The target is an iron-sulfur cluster assembly protein from Methylobacteriaceae.

Target sequence: MAITRDHVLKALSTVTVDRGGTTLPGSGRLSQVVIDAGGRVMFSISIDPSEAERFEPVRREAEGRVLALPGVSSVLASLTSERPNAPGPGAPRQS

Starting antibody Fv, numbered sequentially along each chain: VH: EVQLQQPGPVLVKPGASVRMSCKASGYTSDYSTSNWVKQSHGKSLEWIGIIDFLIELTKYNQKFKGKATLTVDTSSSTAYMELNSLTSEDSAVYYCTRKEFILGNNRLKHYWGQGTSVTVSS VL: DVVLTQTPLSLPVNIGDQASISCKSTKSLFQIFGLSRFDWYLQKPGQSPQLLIYLASNRASGVPDRFSGSGSGTDFTLKISRVEAEDLGVYYCFQQGGQGTFGSGTKLEIK

Structure prediction before any mutation:
């Protein structure tokens, strides 16, 4: 049985990003989750550069939780401070 | 400290099934995984499969598909493995493990049970 | 299927010696992306296995710093800088790049 994006998202819902209990998927910070046929998983977490120290534990927890999932062979979780494409007028930025 | 409790030795007849438990004491996390490992006498370790307690997703070694069935009971923090259609080739020690990744410090906790010895009489 | 080949199969040592164990994979366990699962376990006589090294180079909780792991791709190494009596037993490498696979084992024993 192959690991799916929904499996990864459910696992990441156990990871919180603040003391109020906001989940990583619910924070608006989580990128699309990429999973290849070999079970390699990649995603990023959007942050301001000033948040890097605070979010490194979050990145590490997310990475470890996903690595533990059946069918996952490796994980890359990154902190990013820029979007791949600049949003057009009216595009929301989530934080 | 987490401890994994497995049943003591079992003697079974060929063709029967056996279901063995692996109960974690003091463990409350539902994001852990349980692996099962076979060790025949005088031989190396063989990985049987893994099950996640939260999503109950399983992955089996192809060699054990149809032979082993992994399940969990999260309310009792117990993992189960059933072996069917036993033959003398199934005589071995069967270990369970639990894996937990702790927030913020890269620590991996990986607990092993003491193993259940299964002997299939022929 | 991935096969892990350990060398040597038997490693006789004196207490205080350095020891080195090799594990080679038939497929690259390539780590372009962050983390991948490659572990070392020790099974002491009469005991269940215990985790020593995970993610190729990280020592598990409680493992002395005389143990170190290294490698990537197809070649992985476990080193013990100064062998103690408690280190004797069988060492296994393990990978989980799909289904899990253990190496054949290396018995560390007294000369």
């Amino acid at each position: 049985m192959a690991i799916t994006r929904d499996h990864v998202l459910k696992a990441l819902s156990t990871v919180t990003v603040d003391r109020g209990g906001t989940t990583l998927p619910g924070s608006g910070r989580l990128s699309q989750v990429v999973i290849d046929a070999g079970g390699r998983v990649m995603f990023s977490i959007s942050i301001d550069p000033s948040e890097a120290e605070r979010f490194e534990p979050v990145r590490r927890e997310a990475e470890g939780r996903v690595l533990a999932l059946p069918g996952v062979s490796s994980v890359l979780a990154s902190l990013t401070s820029e979007r791949p494409n600049a949003p057009g007028p009216g595009a929301p930025r989530q934080s | 400290e987490v401890q994994l409790q497995q049943p003591g030795p079992v003697l079974v007849k060929p063709g029967a099934s056996v279901r063995m438990s692996c109960k974690a004491s003091g463990y409350t996390s539902d994001y852990s995984t349980s692996n099962w490992v076979k060790q025949s006498h005088g031989k190396s370790l063989e990985w049987i499969g893994i099950i996640d307690f939260l999503i109950e997703l399983t992955k089996y070694n192809q060699k054990f598909k149809g032979k082993a069935t992994l399940t969990v009971d999260t309310s009792s923090s117990t993992a189960y493995m059933e072996l069917n259609s036993l033959t003398s080739e199934d005589s071995a020690v069967y270990y369970c493990t639990r894996k937990e990744f702790i927030l913020g410090n890269n620590r991996l906790k990986h607990y092993w049970g003491q193993g259940t010895s299964v002997t299939v009489s022929s | 299927d991935v096969v892990l080949t350990q060398t040597p199969l038997s490693l006789p040592v004196n207490i205080g010696d350095q020891a080195s164990i090799s594990c080679k994979s038939t497929k690259s366990l390539f780590q372009i992306f962050g983390l991948s699962r490659f572990d070392w376990y020790l099974q002491k006589p009469g005991q269940s296995p215990q985790l020593l090294i995970y993610l190729a180079s990280n020592r598990a909780s409680g493992v002395p710093d005389r143990f170190s792991g290294s490698g990537s791709g197809t070649d992985f190494t476990l080193k013990i800088s100064r062998v103690e009596a408690e280190d004797l037993g069988v060492y296994y490498c393990f990978q989980q790049g799909g289904q899990g696979t253990f190496g054949s084992g290396t018995k560390l024993e007294i000369k």

All structures and binding changes are computational predictions, not measurements.

The first trial makes H:I102→Y in CDR-H3 (H: and L: mark the heavy and light chains; target residues have no prefix). The isoleucine has no consistent contact with the target. The variant is predicted to bind more tightly and becomes the reference, the best design so far, on which subsequent trials build and against which they are compared. The tyrosine finds no stable partner either, so the contacts do not explain the gain.

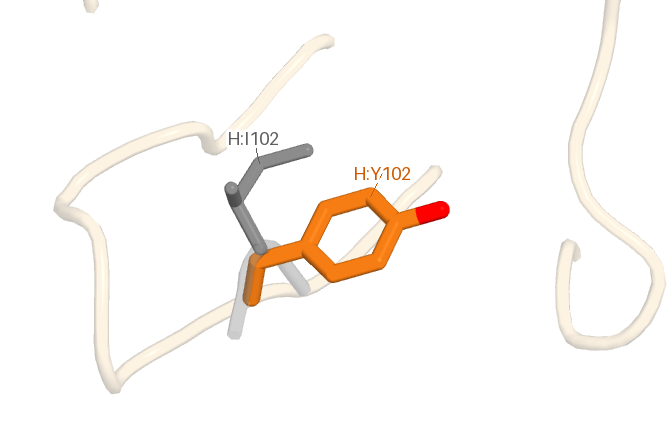
H:I102→Y, with the old side chain gray and the new one orange; target residues, blue in close-ups, are too distant to appear here. Here and below, any dashes link polar atoms that lie close in one sampled model; only those that persist from model to model count as bonds in the text.

Trial 2 combines L:L35→D in CDR-L1 with L:G97→N in CDR-L3. The leucine lies against E63 and L67 and shares a backbone hydrogen bond with V75, while the glycine grazes G38, V72 and S73. The pair is predicted to bind more weakly and is dropped. The aspartate disengages, the asparagine only brushes S73, and L:R37 loses A68. A carboxylate near E63 may be repelled, but this trial cannot separate the two substitutions.

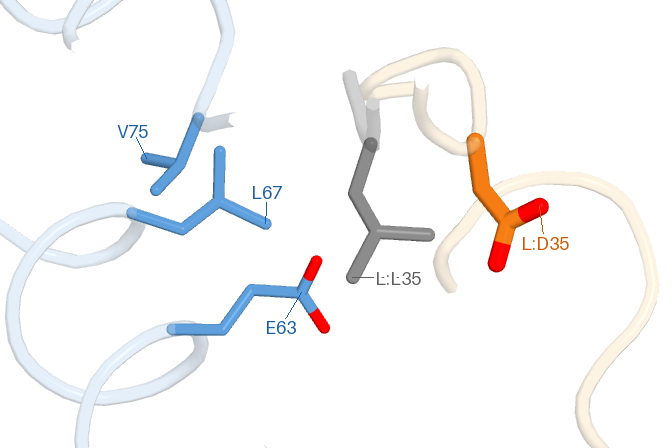
L:L35→D with target residues E63, L67 and V75.

Trial 3 tests L:L35→I, replacing the same leucine beside E63, L67 and V75. Predicted binding is about unchanged, and the reference stands. Isoleucine preserves the packing and the backbone bond, although H:L57 loses M1 and L:F33 loses L76. Either aliphatic shape appears to suit this site.

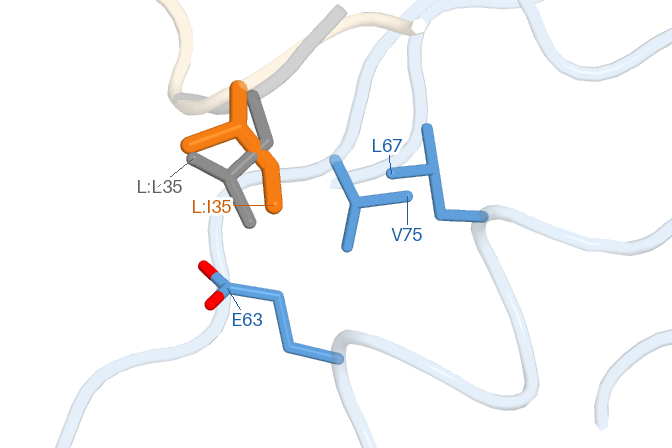
L:L35→I with target residues E63, L67 and V75.

Trial 4 introduces H:N105→Y at a CDR-H3 position with no lasting target contact. This design is predicted to bind more tightly and becomes the reference. The tyrosine rests on G64 and L67, and L:R37 gains a hydrogen bond to the V72 backbone. The ring probably helps by covering helix surface left exposed where G64 lacks a side chain.

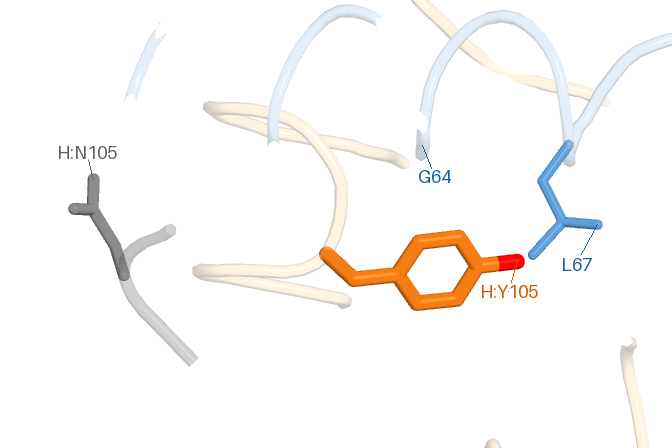
H:N105→Y with target G64 and L67, the old binder superimposed on the new pose.

Trial 5 pairs H:L57→W in CDR-H2 with L:R37→W in CDR-L1. The leucine touches H7 and P70; the arginine lies against L67 and A68 and hydrogen-bonds to the backbone of L67, L69 and V72. The variant is predicted to bind much more weakly and is discarded. It cannot be placed reliably on the target, so its contacts are unknown. Tryptophan cannot reproduce arginine's array of hydrogen bond donors, though crowding by either indole could also be responsible.

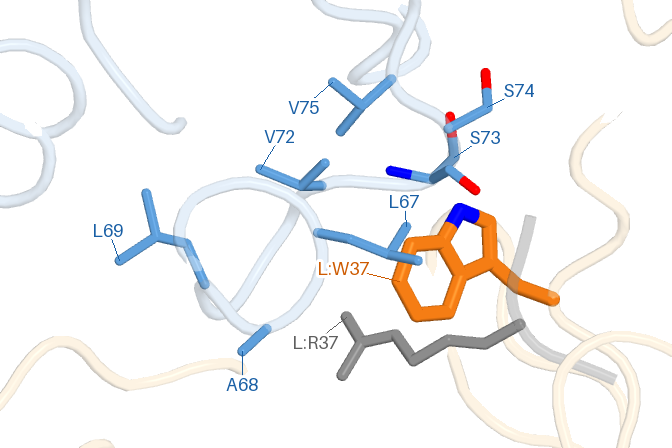
L:R37→W overlaid on the reference pose, with target L67, A68, L69 and V72 through V75.

Trial 6 makes L:G97→N alone, where the glycine just reaches S73. The design is predicted to bind more weakly, so glycine stays. Asparagine makes the same marginal contact, while H:Y105 loses L67. The amide may disturb the fit without gaining a partner, and it could account for some of the loss in trial 2.

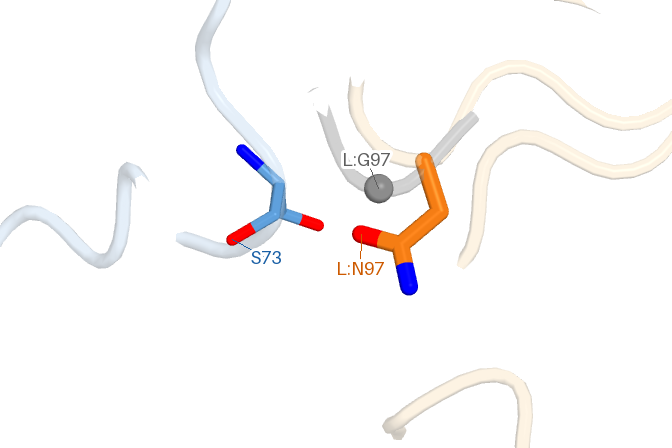
L:G97→N beside target S73.

In trial 7, L:F33→N replaces a CDR-L1 ring lying across R40, M42, S74 and L76. The variant is predicted to bind more weakly and is not kept. Asparagine holds no persistent contact, probably because it is too short and polar to cover this face of the target's strands.

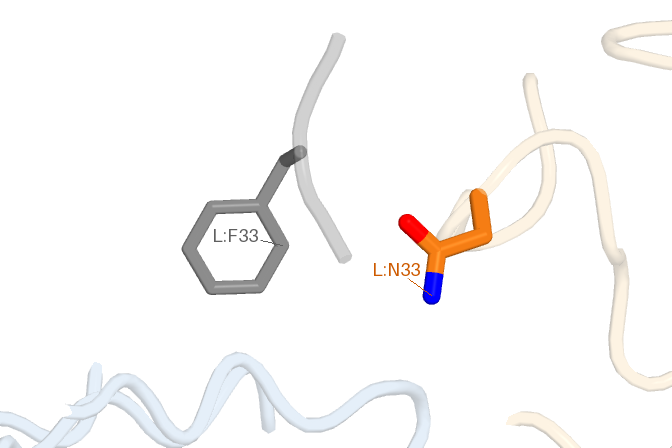
L:F33→N, with the old binder superimposed on the new pose and no target residue near enough to draw.

Trial 8 makes H:I55→N in CDR-H2, where isoleucine nestles among H7, K10 and L69. This design is predicted to bind much more weakly and is set aside. Asparagine keeps H7 and K10 but not L69. The backbones of H:L54 and H:G104 gain hydrogen bonds to K10 and E61, respectively, while H:Y105 leaves G64 and L67 and L:R37 loses its V72 bond. Burying an amide in a partly nonpolar site is the likely cost.

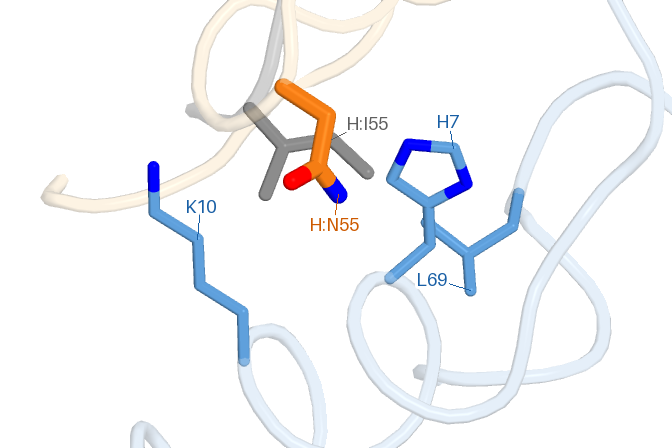
H:I55→N among target H7, K10 and L69.

Trial 9 tests H:D52→S in CDR-H2. The aspartate forms a salt bridge with R65 and touches P70. The variant is predicted to bind more tightly and becomes the reference. Serine retains P70, H:Y31 gains a hydrogen bond to R65, H:L54 reaches A11 and H:F101 reaches L67. Meanwhile H:Y105 loses G64 and L67, and L:L35 loses L67. The salt bridge may not have repaid the cost of stripping water from a charge beside P70.

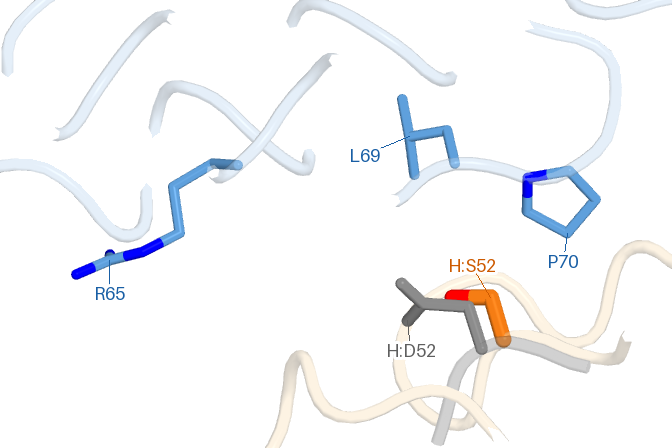
H:D52→S with target R65, L69 and P70.

Trial 10 makes L:I32→L at a CDR-L1 position without a regular target partner. It is predicted to bind about as tightly as the reference, which is retained. Leucine also stays unengaged, although L:L35 regains L67. Exchanging similar side chains outside the contact surface presumably matters little.

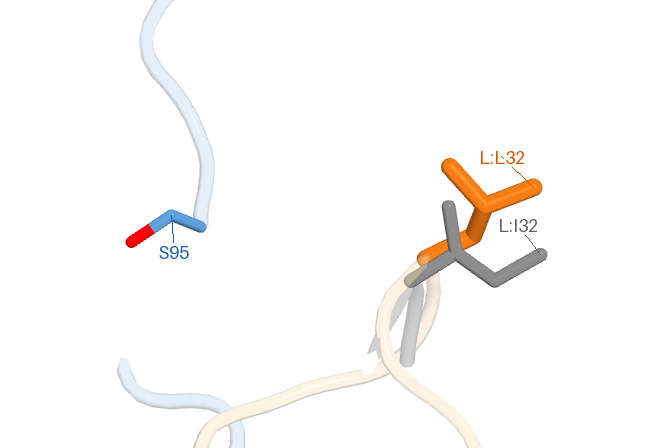
L:I32→L with target S95.

Trial 11 combines H:Y31→H in CDR-H1 with H:S52→V. The tyrosine lies against T14 and R65 and hydrogen-bonds to the latter; the serine touches P70. The pair is predicted to bind far more weakly and is dropped. Histidine keeps the R65 interactions but loses T14. Valine contacts both L69 and P70, while H:L54 loses K10 and A11 and H:I55 loses L69. The branched valine may displace its loop, but the smaller ring at H:31 could also contribute.

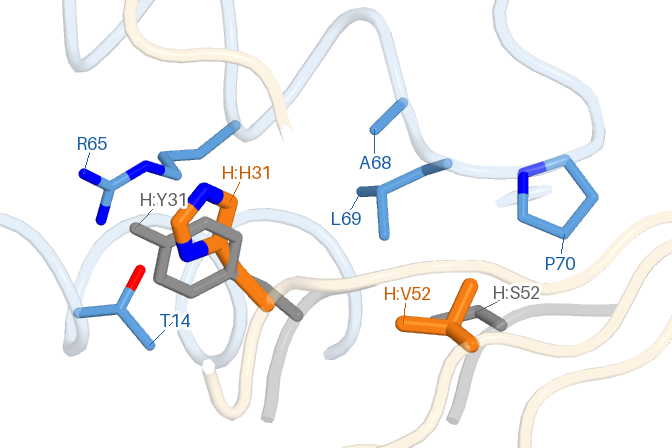
H:Y31→H and H:S52→V with target T14, R65, A68, L69 and P70.

In trial 12, H:I55→V shortens the side chain that meets H7, K10 and L69. Predicted binding is essentially the same, and isoleucine stays. Valine keeps H7 and K10, and the H:L54 backbone gains a hydrogen bond to K10. Since valine and asparagine both give up L69, nonpolar character seems to matter more here than that contact.

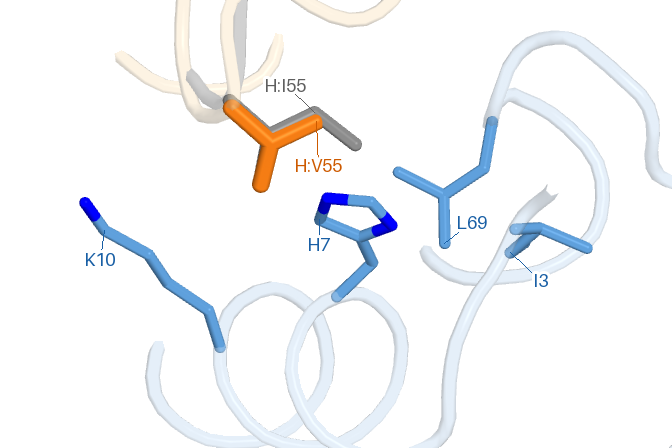
H:I55→V with target I3, H7, K10 and L69.

Trial 13 introduces H:I50→W in CDR-H2, where isoleucine rests on P70. The variant is predicted to bind much more weakly and is rejected. No dependable binding arrangement emerges; the indole is plausibly too large for the space beside this target loop.

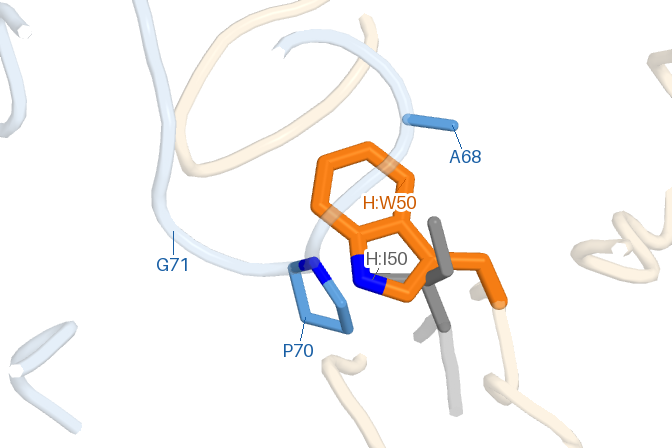
H:I50→W with target A68, P70 and G71.

Trial 14 makes H:F101→H, changing a CDR-H3 ring that covers G64, L67 and A68. The design is predicted to bind far more weakly, leaving the reference in place. Histidine retains only A68. H:T33 loses A68 and H:L103 loses its backbone hydrogen bond to E61, although H:L54 gains one to K10. The smaller, more polar ring probably covers this hydrophobic helix face poorly.

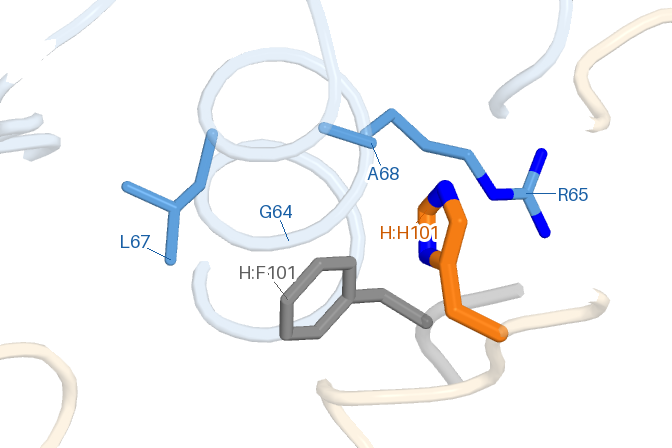
H:F101→H with target G64, R65, L67 and A68.

Trial 15 pairs H:L54→G in CDR-H2 with L:Q96→H in CDR-L3. The leucine sits against K10 and A11, whereas the glutamine skims V72 and S73. The variant is predicted to bind much more weakly and is not carried forward. Its placement is too uncertain to assign contacts. Glycine removes a packing side chain and may loosen the loop, but an effect of the histidine cannot be excluded.

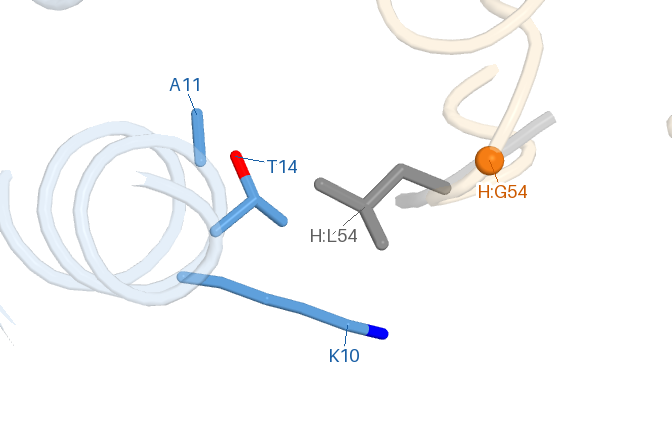
H:L54→G with target K10, A11 and T14.

Trial 16 combines H:S52→P with H:Y105→F. The serine touches P70, and the tyrosine now lies against E61. This pair is predicted to bind far more weakly and is discarded. Proline keeps P70, but phenylalanine scarcely reaches E61. A11 passes from H:L54 to H:I55, which loses L69. Proline may distort CDR-H2, though its effect is not separated from the loss of the tyrosine hydroxyl.

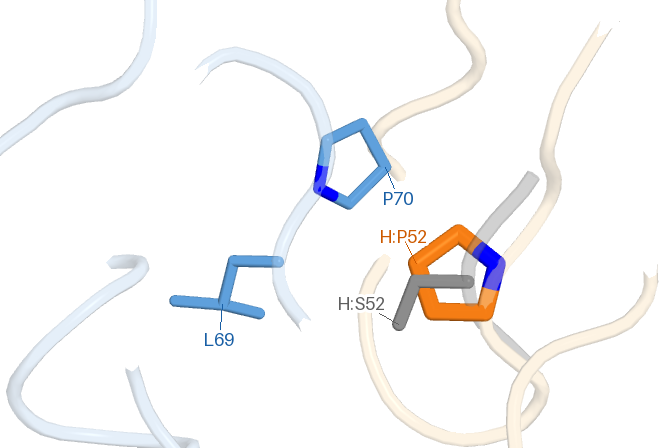
H:S52→P with target L69 and P70.

Trial 17 makes H:F101→Y and H:G104→W in CDR-H3. The phenylalanine covers G64, L67 and A68, and the glycine backbone hydrogen-bonds to E61. The variant is predicted to bind more tightly and becomes the reference. Tyrosine preserves the ring contacts, while tryptophan keeps the backbone bond and spreads over E56, P57, R60 and E61. H:L103 also gains E63. The indole plausibly helps by covering the proline and the aliphatic stems of the charged residues, but neither substitution is tested alone.

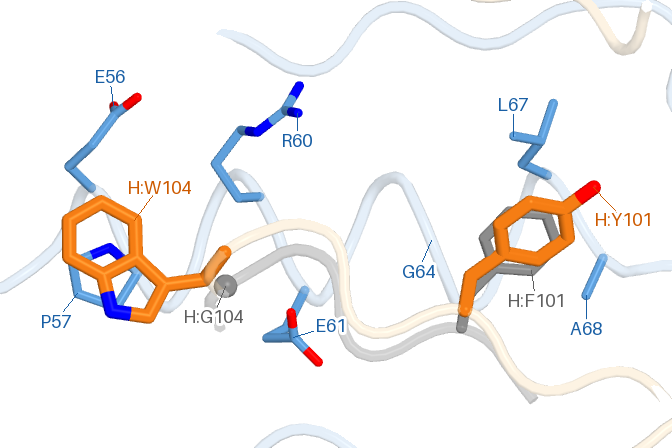
H:F101→Y and H:G104→W with target E56, P57, R60, E61, G64, L67 and A68.

Trial 18 tests L:G97→Y, where glycine now shares a backbone hydrogen bond with S73. The design is predicted to bind about as tightly as before, and the reference is kept. Tyrosine leans on S73, and the hydrogen bond shifts to the L:G98 backbone, apparently an even exchange. Bulk alone is therefore unlikely to explain the earlier asparagine result.

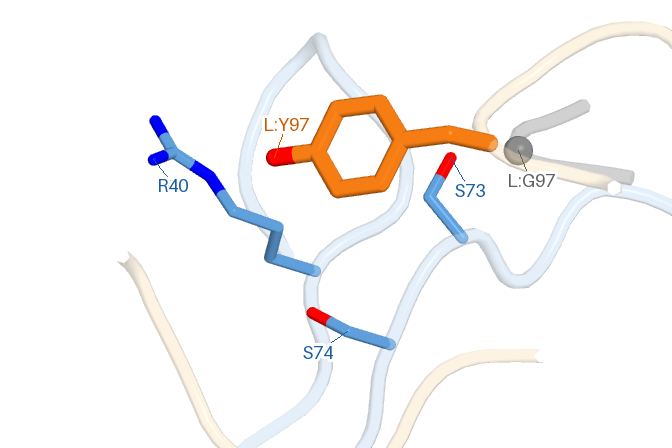
L:G97→Y with target R40, S73 and S74.

The best design is that of trial 17, carrying H:D52→S, H:F101→Y, H:I102→Y, H:G104→W and H:N105→Y. It is predicted to bind much more tightly than the starting antibody, and its interface is modelled with confidence.

Final sequence: VH: EVQLQQPGPVLVKPGASVRMSCKASGYTSDYSTSNWVKQSHGKSLEWIGIISFLIELTKYNQKFKGKATLTVDTSSSTAYMELNSLTSEDSAVYYCTRKEYYLWYNRLKHYWGQGTSVTVSS VL: DVVLTQTPLSLPVNIGDQASISCKSTKSLFQIFGLSRFDWYLQKPGQSPQLLIYLASNRASGVPDRFSGSGSGTDFTLKISRVEAEDLGVYYCFQQGGQGTFGSGTKLEIK

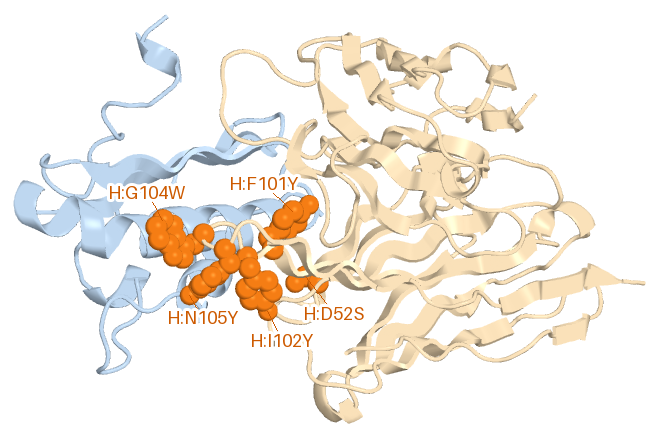
The final complex, with the target pale blue, the binder pale orange and side chains that differ from the start as orange spheres.

Against this target, the predictions favor aromatic cover along the helix spanning E56 to A68: phenylalanine or tyrosine at H:101 over G64, L67 and A68, with the best result when tyrosine there accompanies tryptophan at H:104. Tyrosines are also favored at H:102 and H:105, though the first has no clear partner and the second changes partners. Around H7, K10, A11 and P70, the favored design keeps aliphatic residues at H:50, H:54, H:55 and H:57, with isoleucine or valine serving at H:55. Small, neutral serine is preferred to aspartate at H:52, leaving H:Y31 to engage R65. The light chain contributes a phenyl ring at L:33 near R40, leucine or isoleucine at L:35 with its backbone paired to V75, and L:R37 donating hydrogen bonds to the backbone of L67, A68 and V72.

The predictions disfavor polar replacements at H:55, H:101 and L:33, tryptophan at H:50 and asparagine at L:97. Evidence from paired substitutions alone also suggests caution with valine or proline at H:52, histidine at H:31 or L:96, glycine at H:54, phenylalanine at H:105, aspartate at L:35, and tryptophan at H:57 or L:37.